# Nanobody substitutions against a Ruminococcus Lar family protein

A tyrosine in a loop near the N terminus was the landmark of this site on the target, a Lar family restriction alleviation protein from Ruminococcus. The starting nanobody surrounded it with CDR2 and CDR3 and also reached a neighbouring strand and helix. All structures and binding effects described here came from computational prediction, and none from an experiment.

Target sequence: MKNCFYCGGRKVKYQRDAELRVTVKCEKCGSEVSTPYMTEDSARGYWNMKQASLEHAAKRSRKAAAS

Starting nanobody: QVQLVESGGGSVQAGGSLRLSCAASGTTLDDYRMGWFRQAPGKEREGVAALFPLVDLKYYADSVKGRFTVSLDNAKNTVYLQMNSLKPEDTALYYCAAALITGPGNPENVKWNYWGQGTQVTVSA

The two are predicted to dock like this:
């Protein structure tokens, strides 16, 4: 499980919308990502991918600033 | 360099709705986190909502959860704050801000590089 990029929290919770799609929420700060998936396992994978995408963006920005 | 211009403020009665816009120019928003802040007279500025455009990660302060929604229109390079069920205590000057993504952190620990001029929201009883 990737930590929440917003606050560093380690735990998430899951909610479903009316169409049973899963939203992943950080338990600490409540930041959220809506997913197209209906299972918690797939939604967790989606969450992890999105946190990793933000980590990559951060690395790009730090590298650019160092130049 | 990012330039941010807020619009959409105004006066409404309690229970009403407003939509604020934050038009960004000068760059794409993929490398930025976007934030909405507000400041009432005599109070400290507080974070209201945030969005990471790259991945559509959203955050809301407890005081506005369920009432406010942040969203992005990529074609217009504009972030919106939809405010429903407004209360007199929501009265404030609302600011849009942008911060380059350089690492994790909550709004209190992030250096927000760019700020708009603010747009006034007044909610009467």
């Amino acid at each position: 499980m990737k930590n929440c990029f917003y606050c560093g929290g380690r735990k998430v919770k899951y909610q479903r919308d009316a169409e049973l799609r899963v939203t992943v929420k950080c338990e600490k700060c409540g930041s959220e990502v809506s997913t197209p998936y209906m299972t918690e396992d797939s939604a967790r994978g989606y969450w992890n991918m999105k946190q990793a995408s933000l980590e990559h963006a951060a690395k790009r920005s730090r590298k650019a600033a160092a130049s | 360099q990012v330039q941010l211009v807020e619009s959409g403020g105004g006066s409404v009665q309690a229970g009403g709705s407003l939509r604020l816009s934050c038009a960004a120019s000068g760059t794409t928003l993929d490398d930025y986190r976007m934030g909405w802040f507000r400041q009432a007279p005599g109070k400290e500025r507080e974070g209201v909502a945030a969005l990471f455009p790259l991945v559509d990660l959203k955050y809301y302060a407890d005081s506005v959860k369920g009432r406010f929604t942040v969203s992005l229109d990529n074609a217009k390079n504009t972030v919106y704050l939809q405010m429903n069920s407004l209360k007199p205590e929501d009265t404030a000057l609302y600011y849009c801000a942008a911060a380059l993504i350089t690492g994790p952190g909550n709004p209190e620990n992030v250096k927000w590089n760019y700020w708009g001029q603010g747009t006034q929201v007044t909610v009467s009883a």

Residues were numbered sequentially along each chain, without an antibody numbering scheme. The site comprised the target's loop residues Phe5, Tyr6, Cys7 and Cys29, its strand from Gly30 to Val33, and its helical surface from Trp47 to Arg62. Each mutant was made from the baseline, the best design at that point, and compared with it.

1. Carrying phenylalanine 52 to asparagine and isoleucine 101 to leucine, the binder was predicted to bind far worse than the baseline. In CDR2, Phe52 had rested against target Phe5, Tyr6 and Leu54. In CDR3, Ile101 had touched target Phe5 and Ala58, with its backbone hydrogen-bonded to Ser61. The mutant could not be placed reliably. Putting a small polar group into a hydrophobic patch was a plausible cause, but neither substitution was isolated.

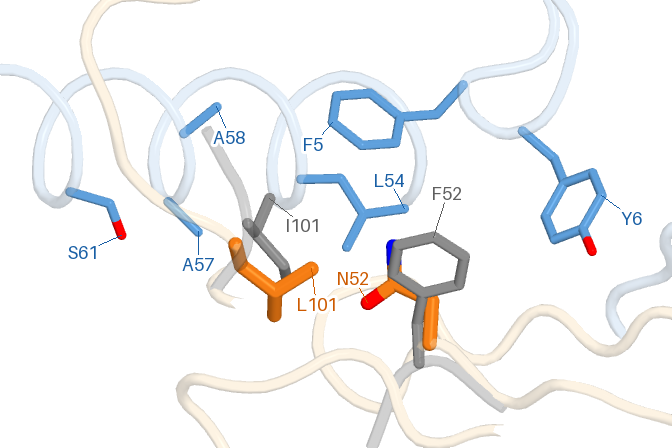
Asparagine 52 and leucine 101 overlaid on the earlier pose near target Phe5, Tyr6 and Ala58, with old side chains gray, new ones orange and target residues blue. The close-ups each come from a single predicted structure, whose polar contacts are dashed; the text counts only contacts that most of the models share.

2. For aspartate 56 to threonine, the computed call was no real difference, and the baseline stayed. Both versions of this CDR2 residue only grazed target Glu32 and Val33, so the aspartate probably had little direct contribution to lose.

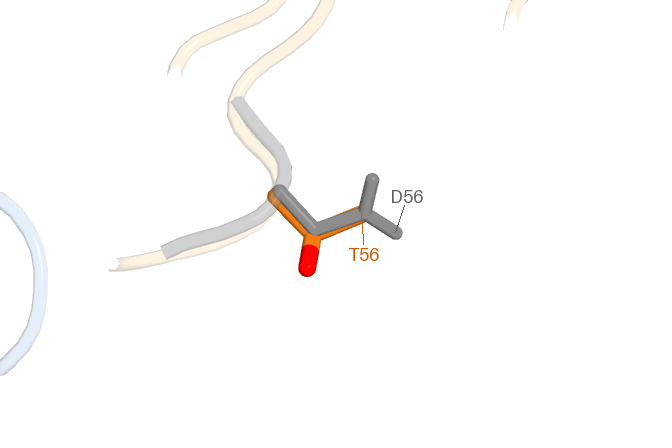
Aspartate 56 to threonine, with no target residue near enough to draw.

3. Phenylalanine 52 to tyrosine with leucine 57 to phenylalanine hindered predicted binding. Tyr52 kept the old ring's partners. Leu57 in CDR2 had lain against target Ser31, Glu32, Val33 and Trp47, whereas Phe57 left Val33 and reached Cys4 and Tyr6. The larger ring may have fitted the strand less well, although the pairing left the blame uncertain.

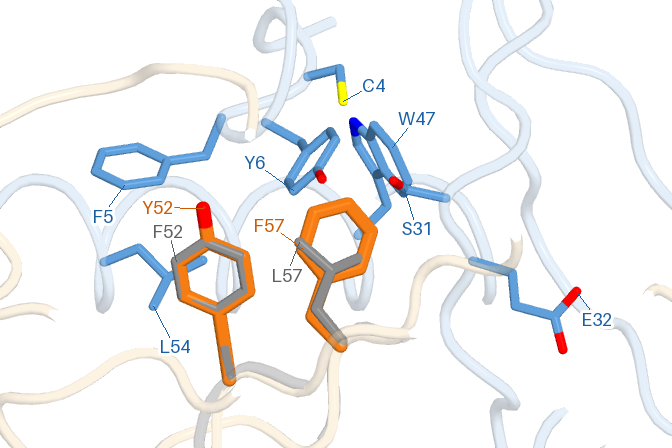
Phenylalanine 52 to tyrosine and leucine 57 to phenylalanine, with target Phe5, Tyr6, Ser31 and Trp47.

4. The mutant with threonine 102 to glutamine and glycine 105 to serine was about level with the baseline in modelled binding and was not kept. Gln102 preserved the backbone hydrogen bond to target Arg62. Ser105 kept the backbone pairing with target Tyr6 but lost that with Phe5. Both CDR3 positions worked through their main chains, which probably explained the tolerance.

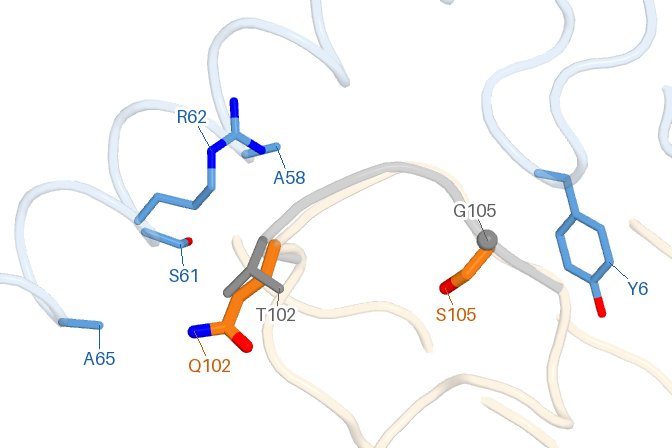
Threonine 102 to glutamine and glycine 105 to serine, with target Tyr6, Ser61 and Arg62.

5. With isoleucine 101 to methionine, the binder was impaired in predicted binding. Met101 retained target Phe5 and the bond to Ser61, but traded Ala58 for Leu54 and Ala57. New contacts elsewhere, including binder Thr102 against target Ser61, did not compensate. The compact, branched isoleucine may have suited the space between loop and helix better than a long, flexible chain.

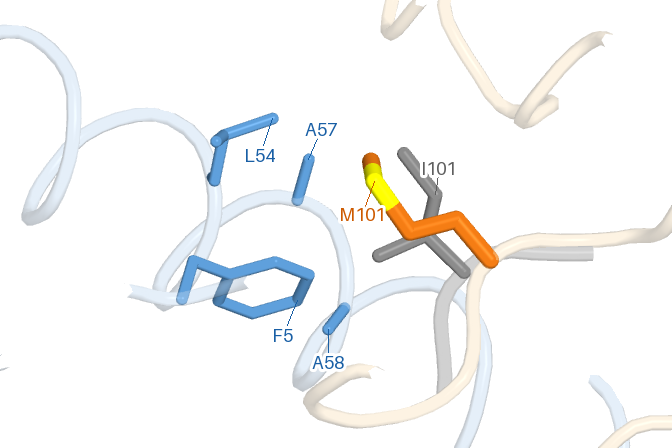
Isoleucine 101 to methionine, with target Phe5, Leu54, Ala57 and Ala58.

6. Phenylalanine 52 to glycine drew a prediction of far worse binding. Glycine removed the whole side chain that had bridged target Phe5, Tyr6 and Leu54, and no dependable binding geometry emerged. As a lone substitution, it suggested that this ring anchored the interface.

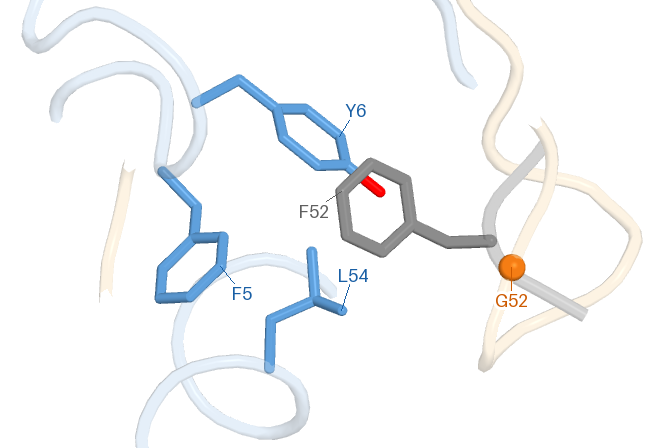
Phenylalanine 52 to glycine, with target Phe5, Tyr6 and Leu54.

7. For this binder, tyrosine 59 to arginine with isoleucine 101 to alanine hindered computed binding. Arg59 in CDR2 still met target Tyr6, Cys29 and Ser31, but Ala101 lost Phe5 and only skimmed the helix. Binder Leu51 and Leu57 gained backbone bonds to target Tyr6, while binder Leu54 left target Ser53. Lost hydrophobic bulk at 101 was a likely cost, though arginine could have contributed.

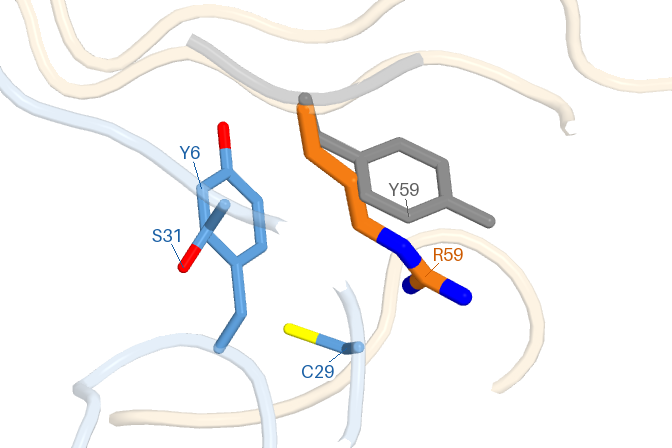
Tyrosine 59 to arginine, with target Tyr6, Cys29 and Ser31.

8. Set against the baseline, the proline 107 to tyrosine mutant was superior in predicted binding and became the new baseline. Pro107 in CDR3 had simply leaned on target Tyr6, whereas Tyr107 hydrogen-bonded to it through the backbone. Proline has no amide hydrogen and restricts the chain, so the gain may have owed more to its removal than to the new ring.

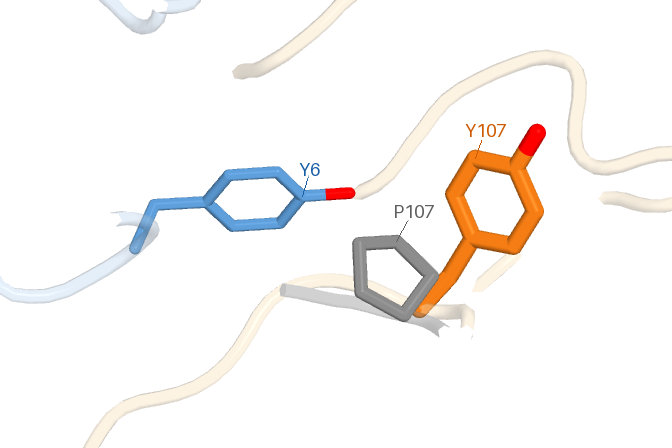
Proline 107 to tyrosine, beside target Tyr6.

9. Carrying lysine 58 to threonine, the binder was severely impaired in modelled binding. The main chain of this CDR2 residue paired with that of target Glu32 both before and after, so the contacts did not explain the drop. Loss of a positive charge near the glutamate was one possibility, although no salt bridge had been seen there.

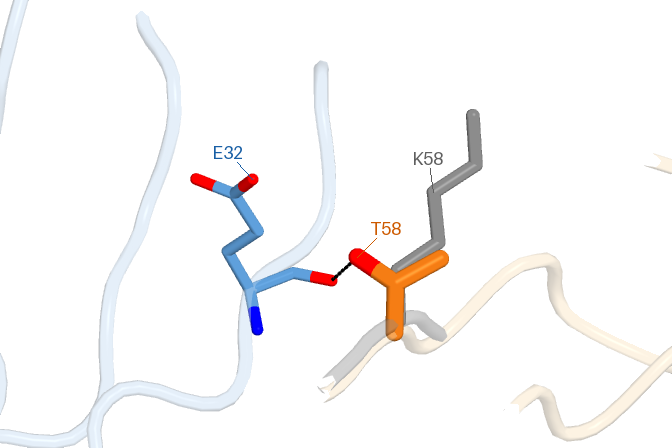
Lysine 58 to threonine, beside target Glu32.

10. For aspartate 56 to glycine with lysine 58 to threonine, the computed call was far worse. The baseline's light touch at 56 and backbone pairing between 58 and target Glu32 gave way to a complex too uncertain to interpret. Thr58 had been very costly alone, so this result said little about the glycine.

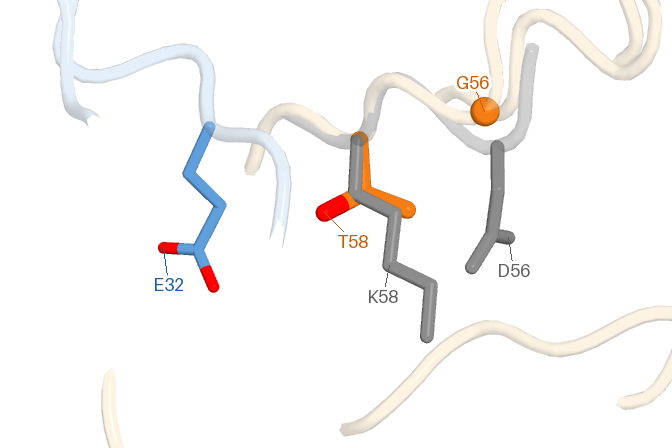
Aspartate 56 to glycine and lysine 58 to threonine, overlaid on the earlier pose beside target Glu32.

11. Tyrosine 59 to histidine was roughly neutral for predicted binding and was not adopted. His59 kept target Tyr6 and Cys29, added Ser31 and hydrogen-bonded to the Cys29 backbone. Meanwhile, binder Pro104 lost its contact with target Phe5, and binder Gly105 and Asn106 lost backbone bonds to target Phe5 and Tyr6, respectively. The gains and losses may have cancelled.

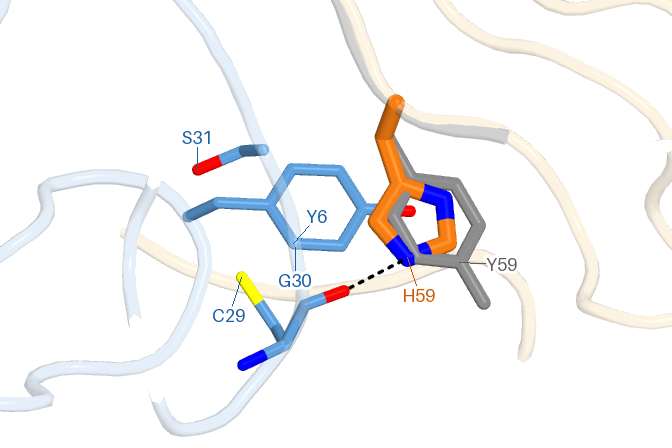
Tyrosine 59 to histidine, with target Tyr6, Cys29, Gly30 and Ser31.

12. The mutant with aspartate 31 to asparagine and tyrosine 107 to phenylalanine was inferior to the baseline in computed binding. In CDR1, neutral Asn31 gave up the salt bridge to target Arg60. Phe107 kept its backbone bond to target Tyr6, but the bonds from binder Gly105 to target Phe5 and binder Asn106 to target Tyr6 disappeared. Either the missing charge or the looser CDR3 could have been responsible.

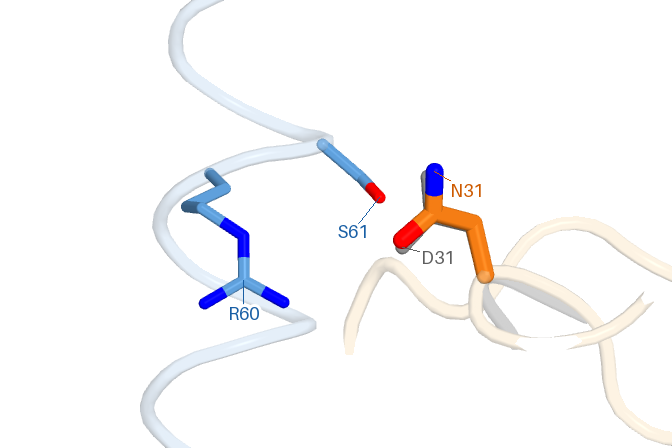
Aspartate 31 to asparagine, with target Arg60 and Ser61.

13. With phenylalanine 52 to tyrosine and asparagine 106 to arginine, the binder improved in predicted binding, and both substitutions entered the baseline. Tyr52 maintained the packing against target Phe5, Tyr6 and Leu54. Arg106 in CDR3 kept the backbone bond and packing with target Tyr6 and extended to Cys7. That longer reach may have helped, but its effect could not be separated from that of the new hydroxyl at 52.

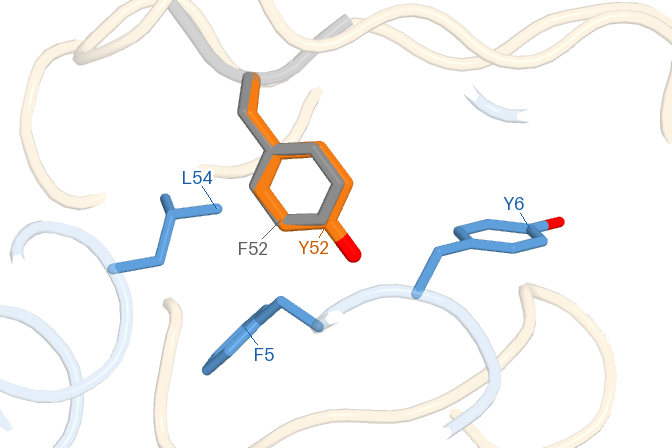
Phenylalanine 52 to tyrosine, with target Phe5, Tyr6 and Leu54.

14. Tyrosine 52 to glycine with leucine 57 to isoleucine drew a prediction of much weaker binding. Tyr52 had linked the target's aromatic loop to its helix, and Leu57 had covered its strand and Trp47. The mutant found no trustworthy placement. This echoed the earlier glycine at 52, so losing the ring was probably sufficient, whatever isoleucine did.

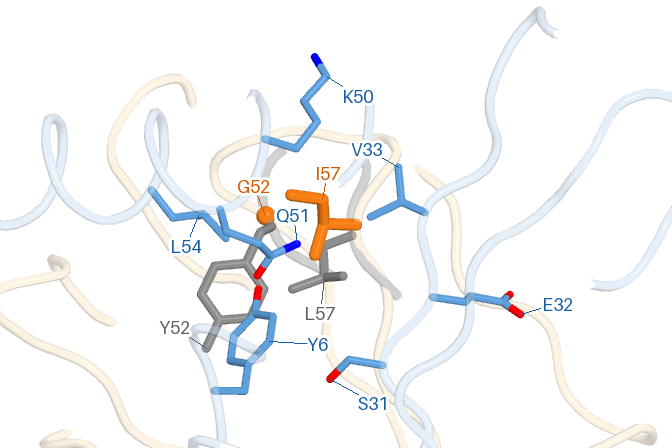
Tyrosine 52 to glycine and leucine 57 to isoleucine, with target Tyr6, Ser31, Val33 and Leu54.

15. Lysine 58 to threonine, made on the updated baseline, greatly hindered modelled binding. The backbone pairing with target Glu32 survived, and binder Tyr59 even gained contact with target Ser31. Again the contacts offered no explanation, but the repeated loss suggested that the side chain at 58 mattered in its own right.

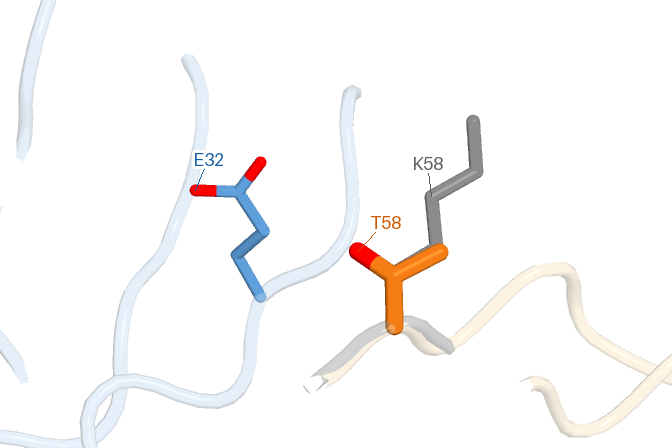
Lysine 58 to threonine, next to target Glu32.

16. Compared with the baseline, the mutant with leucine 57 to isoleucine and tyrosine 59 to phenylalanine was far inferior in predicted binding. Ile57 held on to target Val33 but lost Ser31, Glu32 and Trp47. Phe59 kept target Tyr6 and Cys29 and added Ser31. Branching closer to the backbone may have spoiled the fit at 57, though a cost from the missing hydroxyl at 59 remained possible.

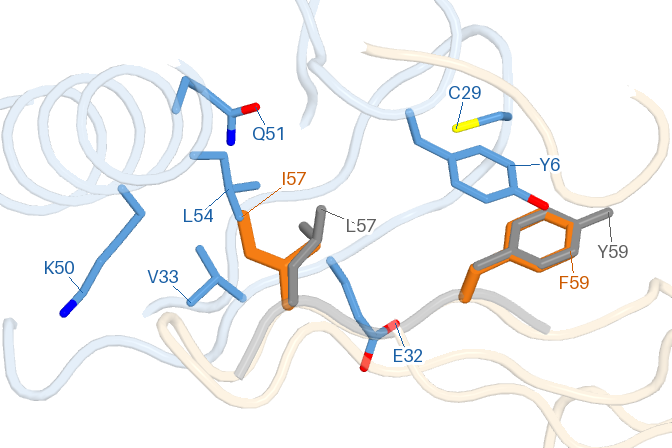
Leucine 57 to isoleucine and tyrosine 59 to phenylalanine, with target Tyr6, Cys29, Glu32 and Val33.

17. Carrying tyrosine 59 to phenylalanine and arginine 106 to alanine, the binder was strongly impaired in computed binding. Phe59 again added target Ser31 to its partners, while Ala106 kept its interactions with target Tyr6 but fell short of Cys7. The shorter side chain offered one explanation. However, both mutants containing Phe59 fared very poorly, so a polar group on that ring may also have mattered.

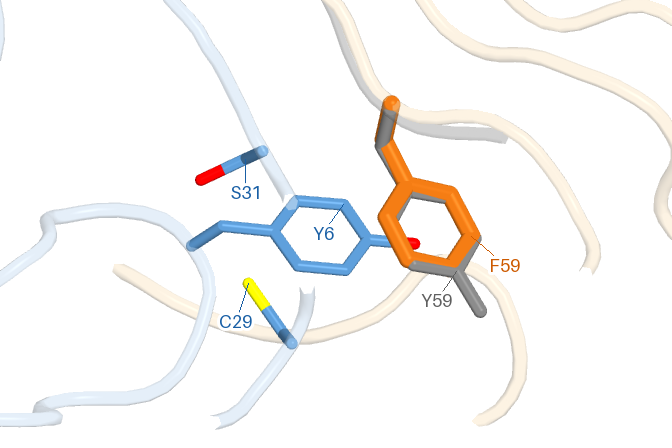
Tyrosine 59 to phenylalanine, with target Tyr6, Cys29 and Ser31.

18. For aspartate 56 to glycine, the call was better predicted binding, and it joined the baseline. Gly56 stayed at the fringe of target Glu32 and Val33, so no new contact accounted for the gain. Threonine had also removed the negative charge, without benefit, which pointed to glycine's backbone freedom as a way of easing the CDR2 loop.

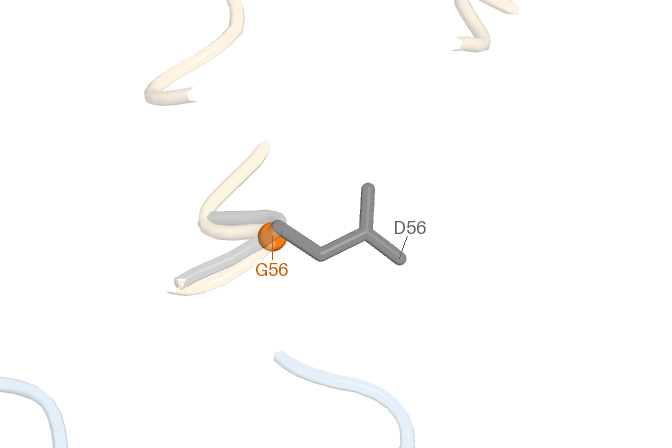
Aspartate 56 to glycine, with no target residue within drawing range.

19. Tyrosine 52 to tryptophan with isoleucine 101 to leucine severely hindered predicted binding. Both new residues kept their predecessors' partners, including target Phe5. Elsewhere, binder Arg106 lost target Cys7, and binder Thr102 gained packing against target Arg62. These modest shifts did not clearly explain so large a drop. A bulkier ring or altered branching may have strained the fit around target Phe5.

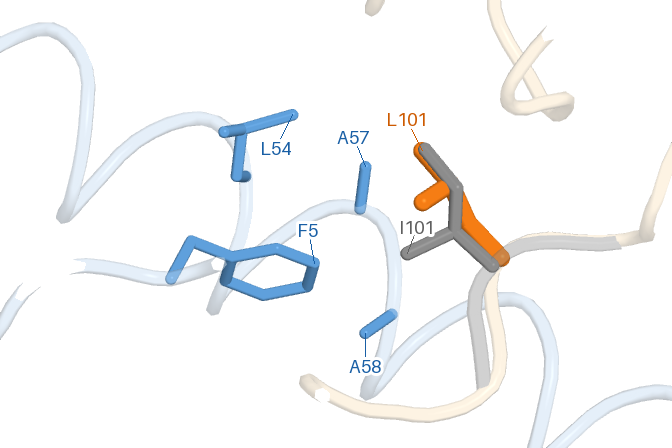
Isoleucine 101 to leucine, with target Phe5, Leu54, Ala57 and Ala58.

The best design was mutant 18, which combined phenylalanine 52 to tyrosine, aspartate 56 to glycine, asparagine 106 to arginine and proline 107 to tyrosine. It was predicted to bind far better than the starting nanobody, and its interface was modelled with confidence.

Final nanobody: QVQLVESGGGSVQAGGSLRLSCAASGTTLDDYRMGWFRQAPGKEREGVAALYPLVGLKYYADSVKGRFTVSLDNAKNTVYLQMNSLKPEDTALYYCAAALITGPGRYENVKWNYWGQGTQVTVSA

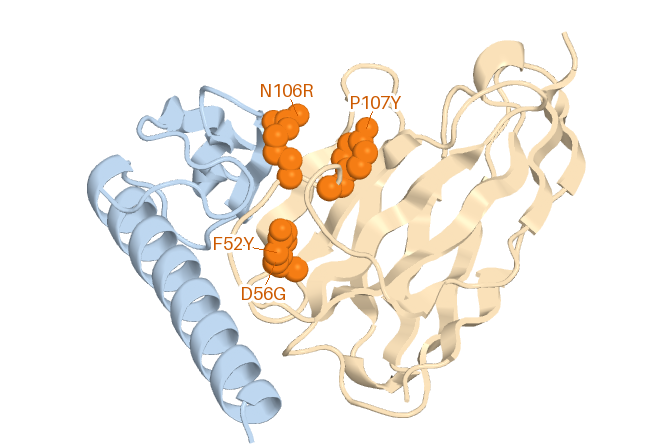
The final complex, with the target pale blue, the binder pale orange and the side chains that differ from the start as orange spheres.

Overall, the predictions favored a binder that enclosed target Phe5 and Tyr6 with closely fitted side chains and backbone hydrogen bonds. On the binder, that meant phenylalanine or tyrosine at 52, isoleucine at 101, and leucine at 57 against the target's strand. They also favored lysine at 58, flexible glycine at 56, a polar ring such as tyrosine or histidine at 59, and a residue at 107, such as tyrosine, whose backbone could bond to target Tyr6. The best design also had Asp31 paired with target Arg60 and Arg106 reaching target Cys7, though neither was tested alone.

The predictions disfavored glycine at 52, threonine at 58 and methionine at 101, each as a single substitution. Asparagine or tryptophan at 52, isoleucine or phenylalanine at 57, phenylalanine or arginine at 59, and leucine or alanine at 101 appeared only in losing pairs, so the case against them was less direct. Even conservative hydrophobic exchanges featured in large predicted losses, suggesting that this site called for the matching shape as well as nonpolar surface.